Q: The target is a DUF1440 domain-containing protein from a Thermoleophilaceae bacterium, and the starting design is a 67-residue minibinder.

Target sequence: MGSSSVTPLGAVGRGLVAGAIGTAVMTAYQMAVQKARGGGSSNVPGEVGKRVIEGVFDRSTPEGIEEKLTMPVHILYGTGWGAVYGLVHSSLGPGHLRHGLVFGTAVWASGMVQLPAMKLAPPVWQMPPKEIPVDLSYHLVYGLGVAAGYAAVGR

Starting binder sequence: LEPFFLQQLLGIKFIAYNNAKLDGDDEAREKALEDILRITFEIVSKQQGEEEGREFAANLKAWIEAQ

How does the binder sit?

A: It has three helices. The first lies along a largely hydrophobic, helical surface, with polar links from binder Gln7 to target Tyr77, Ser110 and Gln114, and from binder Asn19 and Asp23 to target Arg98. The second meets the target from Val113 to Lys119, and the third rests against target Trp125. All structures and outcomes here are computed, not measured.

Q: The first trial pairs Leu10Arg with Leu60Lys. Binder Leu10 lies against target Ser110 and Val113, and binder Leu60 against target Trp125. What happens?

A: The pair is strongly disfavored by the calculation, and the binder can no longer be placed reliably. Burying charges against mostly nonpolar surfaces is probably costly, though either mutation could be responsible. The starting design remains the template, meaning the best design so far.

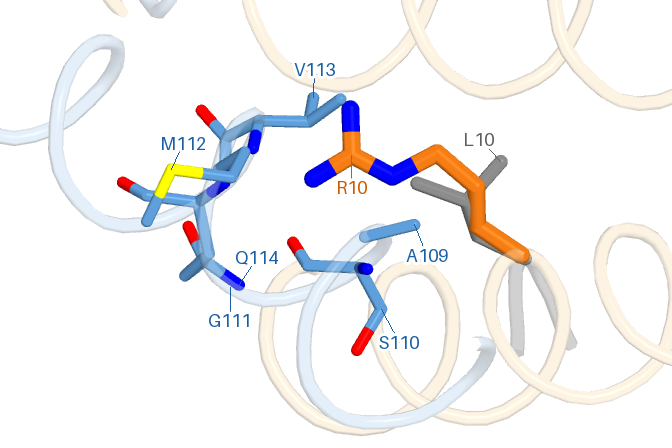
Leu10Arg overlaid on the earlier pose, with the old side chain gray, the new one orange, and target residues including Ser110 and Val113 blue. Only one of the repeated predictions is pictured each time, with dashes for its possible hydrogen bonds; only those that persist from model to model count as bonds in the text.

Q: What about Ile15Met with Lys31Ala? Binder Ile15 touches target Leu92, Val102 and Ala106, while binder Lys31 has no lasting contact with the target.

A: This variant outperforms in silico and becomes the template. Met15 keeps those partners and adds target Val88 and Phe103, and binder Asn19 gains contact with target Leu92 and a backbone hydrogen bond to target Arg98. Ala31 stays off the interface. Methionine's reach plausibly fills the hydrophobic patch better, but this trial alone cannot separate the mutations.

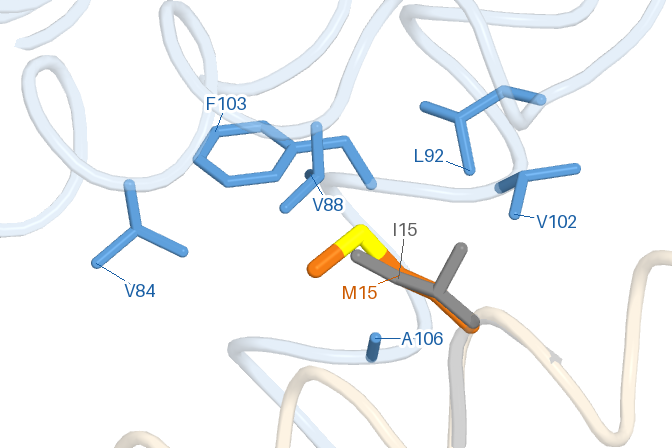
Ile15Met among target Val88, Leu92, Val102, Phe103 and Ala106.

Q: Binder Asn19 also hydrogen-bonds to the backbone of target Ser91. Binder Gln47 hydrogen-bonds to target Gln114 and touches Ala117. How do Asn19Gln and Gln47Met fare together?

A: They underperform in silico. Gln19 still bonds to target Arg98 but switches from the backbone of Ser91 to that of Leu92. Met47 touches target Ala117 and Met118 without bonding to Gln114, which also loses its hydrogen bonds to binder Pro3 and Gln7. Either polar disturbance might explain the decline.

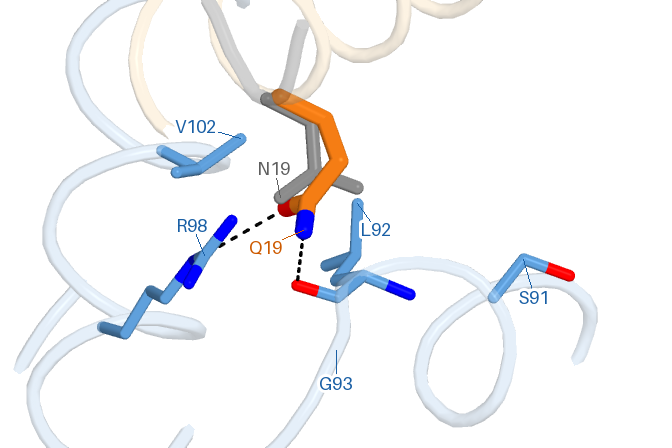
Asn19Gln beside target Ser91, Leu92 and Arg98.

Q: And Gln7Trp, replacing the glutamine that hydrogen-bonds to target Tyr77, Ser110 and Gln114?

A: The calculation disfavors it heavily and finds no dependable binding arrangement. The indole ring is probably too bulky for this polar niche and cannot reproduce the amide's bonding.

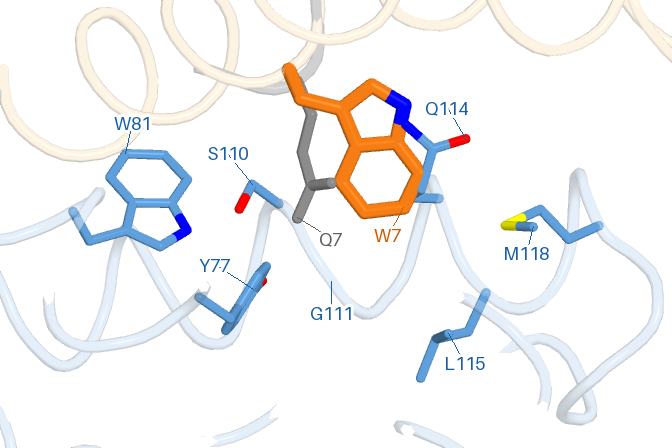
Gln7Trp overlaid on the earlier pose, near target Tyr77, Trp81, Ser110 and Gln114.

Q: Binder Asn18 rests on target Val102. What does Asn18Leu do?

A: It comes out about level in silico, so the template keeps Asn18. Leucine reaches target Thr105 as well as Val102, but the extra contact apparently adds little.

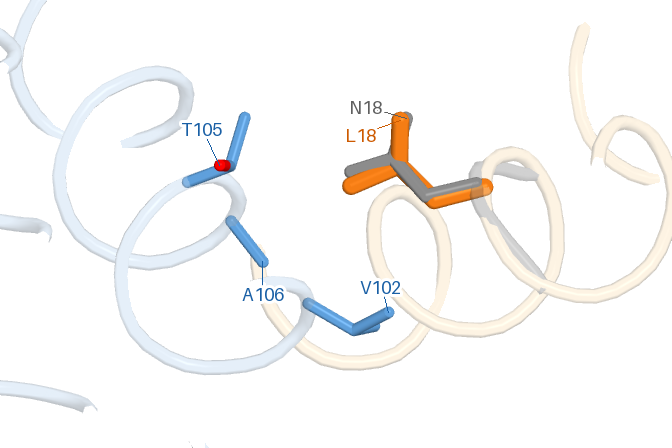
Asn18Leu with target Val102, Thr105 and Ala106.

Q: Another trial combines Gln7Ala, at the glutamine bonded to target Tyr77, Ser110 and Gln114, with Phe14Ile, whose original ring covers target Ala106, Ala109 and Ser110. The result?

A: The combination is disfavored by the calculation. Ala7 only grazes target Trp81, Ser110 and Gln114, while Ile14 keeps the ring's partners. The lost hydrogen bonds are a likely cause, although a cost from Ile14 cannot be excluded.

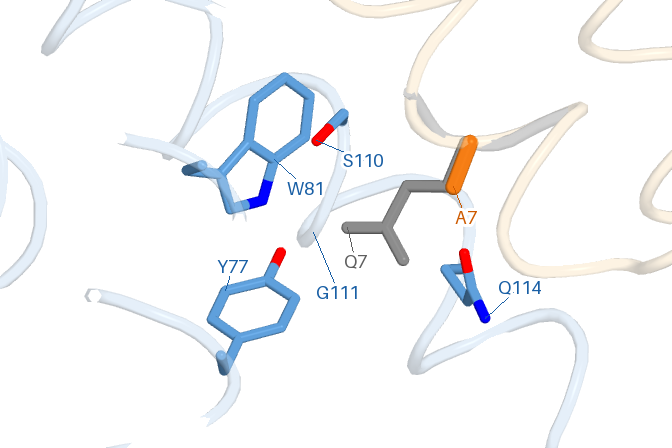
Gln7Ala facing target Tyr77, Trp81, Ser110 and Gln114.

Q: What of Gln47His alone, where the glutamine bonds to target Gln114 and leans on Ala117?

A: It outperforms the template in silico and is carried forward. His47 preserves both interactions and adds target Met118, although binder Pro3 and Gln7 lose their bonds to target Gln114. A polar ring seems to offer more packing while still hydrogen-bonding.

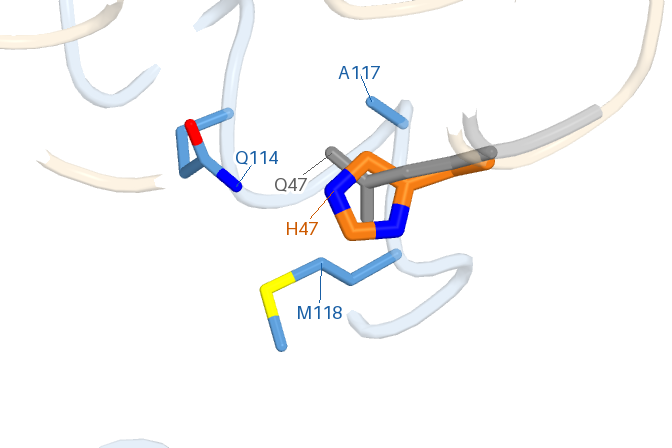
Gln47His next to target Gln114, Ala117 and Met118.

Q: Next, Gln8Pro comes with His47Gln. Binder Gln8 contacts target Trp81 and Val84, and the histidine meets target Gln114, Ala117 and Met118. How does that go?

A: The calculation favors the pair, making it the new template. Pro8 just brushes target Trp81 and Val84, binder Gln47 gives up target Met118, and binder Ile12 gains target Val88. Only Pro8 distinguishes this design from the template before His47, so proline appears responsible. It may settle the early part of the helix, since its own contacts explain little.

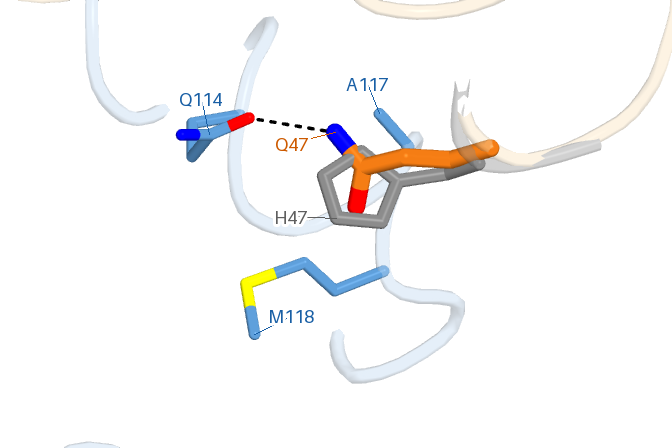
His47Gln alongside target Gln114, Ala117 and Met118.

Q: Binder Met15 nestles among target Val88, Leu92, Val102, Phe103 and Ala106. What follows from Met15Lys?

A: It underperforms badly in silico, leaving the binder's position uncertain. Lysine is long and flexible like methionine, but its charge presumably finds no partner in this oily patch.

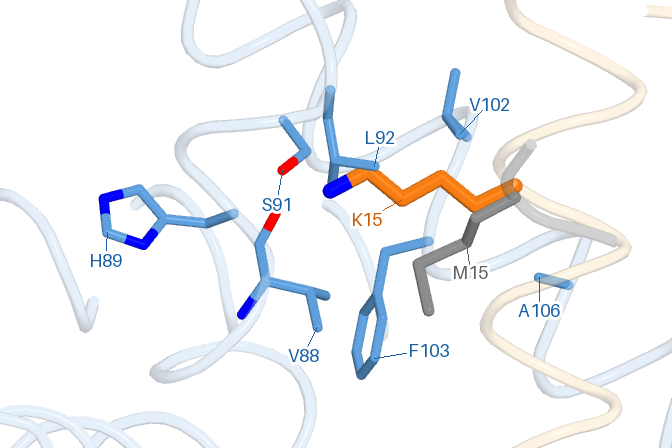
Met15Lys overlaid on the earlier pose, amid target Val88, Leu92, Val102 and Phe103.

Q: And Ile43Asp, where the isoleucine sits against target Val113 and Gln114?

A: This is sharply disfavored by the calculation, and no trustworthy complex emerges. Aspartate likely puts a poorly solvated charge beside the valine, and it is also a weak helix former.

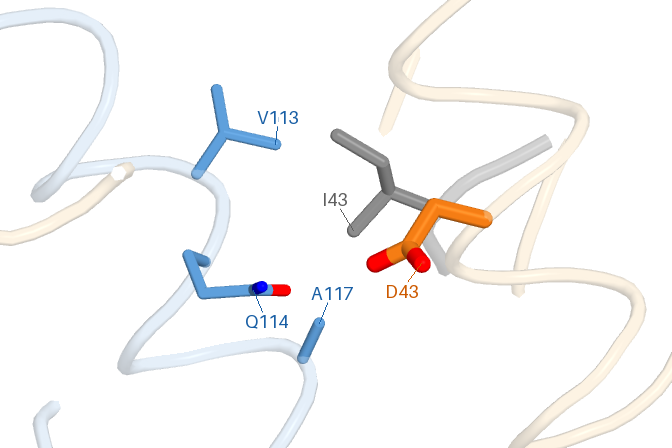
Ile43Asp overlaid on the earlier pose, by target Val113, Gln114 and Ala117.

Q: How about Asn19Thr? The asparagine bonds to target Ser91 and Arg98 and touches Leu92.

A: Threonine underperforms in silico. It keeps only the contact with target Leu92, while binder Phe14 loses target Ser110 and binder Asn18 loses target Val102. The short, branched side chain probably cannot span the polar partners.

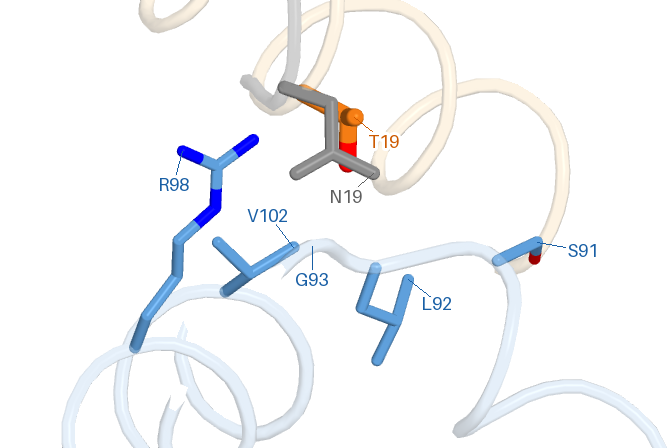
Asn19Thr near target Ser91, Leu92 and Arg98.

Q: Met15Ile puts the original residue back, in place of the methionine touching target Val88, Leu92, Val102, Phe103 and Ala106. What is predicted?

A: The calculation disfavors it by a wide margin. Ile15 misses target Val88 and Phe103, and binder Phe14 and Asn19 lose some packing too. This single mutation isolates methionine's contribution and supports the idea that reach matters.

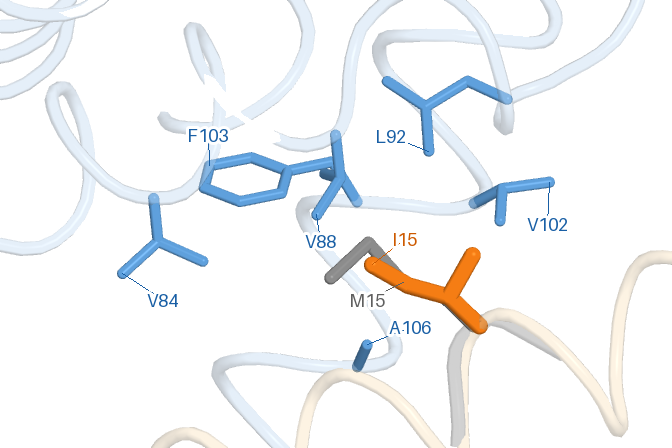
Met15Ile surrounded by target Val88, Leu92, Val102, Phe103 and Ala106.

Q: What if Met15Val, in that same patch, accompanies Gln48Leu? Binder Gln48 hydrogen-bonds to the target backbone at Pro116 and Ala117 and touches Lys119.

A: Together they underperform in silico. Val15 reaches only target Val102 and Phe103. Leu48 touches target Ala117 and Lys119 without the backbone bonds. Binder Gln47 also loses its bond to target Gln114, though binder Asn18 gains one to the backbone of target Val102. Thinner packing and lost bonds may both contribute.

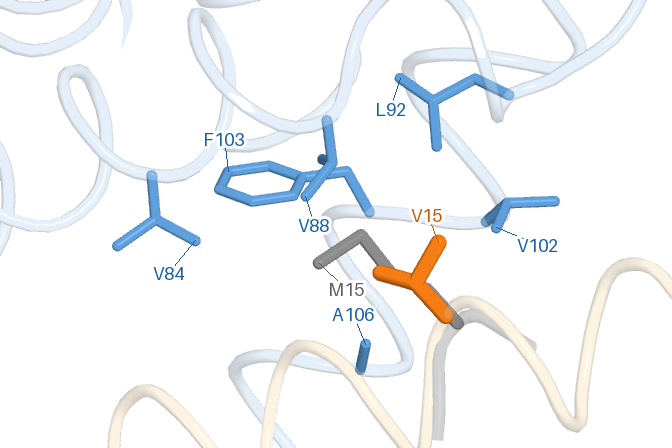
Met15Val with target Val88, Leu92, Val102 and Phe103.

Q: Binder Thr40 contacts target Val113. How does Thr40Val compare?

A: It is disfavored by the calculation. Val40 still meets target Val113, while binder Ile43 loses target Gln114. So small a change in contacts does not clearly explain the result.

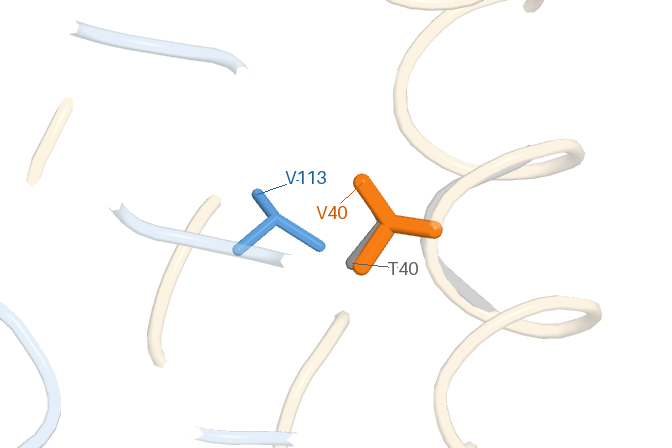
Thr40Val opposite target Val113.

Q: And Pro8Leu, where the proline only skims target Trp81 and Val84?

A: In silico it underperforms severely. Leu8 presses against target Trp81, but binder Ile12 loses target Val88. Since glutamine also trails proline here, a longer side chain may keep the helix from seating well.

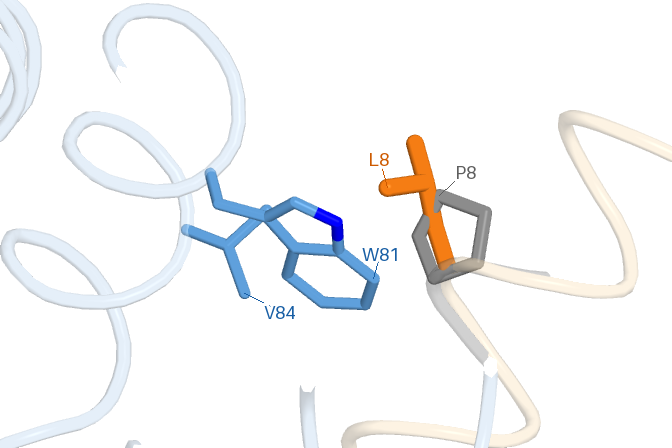
Pro8Leu beside target Trp81 and Val84.

Q: The template's Gln47 bonds to target Gln114 and touches Ala117. What does Gln47Tyr bring?

A: It is favored by the calculation and joins the template. Tyr47 retains both interactions and adds target Met118. Binder Glu2 gains target Val52, and binder Phe4 and Gln7 settle against target Tyr77, while binder Ile43 loses target Val113 and Gln114. As with histidine, a ring that can hydrogen-bond appears to suit this site.

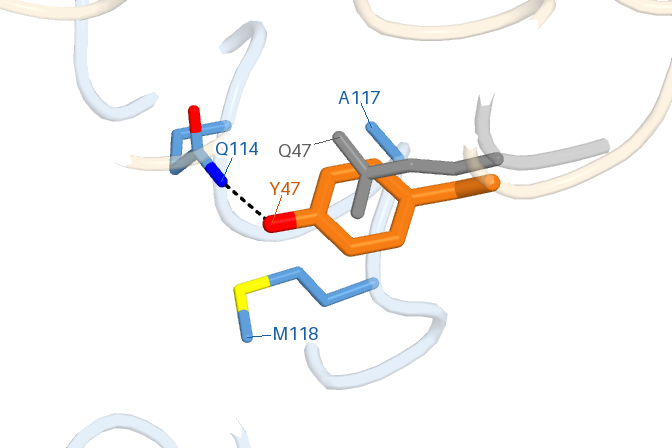
Gln47Tyr against target Gln114, Ala117 and Met118.

Q: How does Asn18Leu do with Asn19Phe? Binder Asn18 touches target Val102, and binder Asn19 bonds to target Ser91 and Arg98 and touches Leu92.

A: The calculation shows no real preference, so the template stands. Leu18 covers target Val102, Thr105 and Ala106, and Phe19 lies against target Leu92, Arg98, His99 and Val102. Broader packing may offset the lost hydrogen bonds.

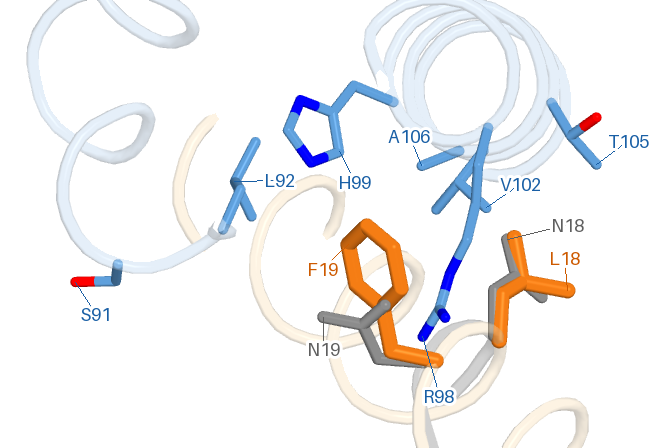
Asn19Phe and Asn18Leu near target Leu92, Arg98, His99, Val102 and Thr105.

Q: Which design is best overall?

A: The one carrying Gln8Pro, Ile15Met, Lys31Ala and Gln47Tyr. It far outperforms the starting design in silico, and its interface is predicted with confidence.

Final binder sequence: LEPFFLQPLLGIKFMAYNNAKLDGDDEAREAALEDILRITFEIVSKYQGEEEGREFAANLKAWIEAQ

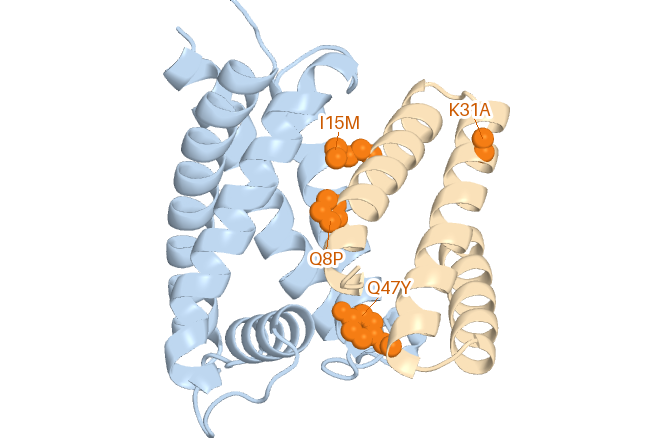
The whole final complex, with the target pale blue, the binder pale orange, and side chains that differ from the start as orange spheres.

Q: So what does this target want from a binder?

A: The predictions favor a long, uncharged, unbranched side chain at binder position 15, where methionine reaches target Val88 and Phe103. They also favor a hydrogen-bonding ring at binder position 47, facing target Gln114 and Met118. Elsewhere on the binder they prefer glutamine at 7, proline at 8 and threonine at 40. Asparagine suits 19, though phenylalanine does about as well alongside Leu18.

The best model also keeps binder Leu10 and Phe14 against the target, the bonds from binder Gln48 to the target backbone, and binder Phe56, Leu60 and Trp63 around target Trp125, though none of these is tested alone. The predictions argue against charges at hydrophobic contacts, branched residues at 15, tryptophan at 7, leucine at 8, and giving up hydrogen bonds without substantial packing in return.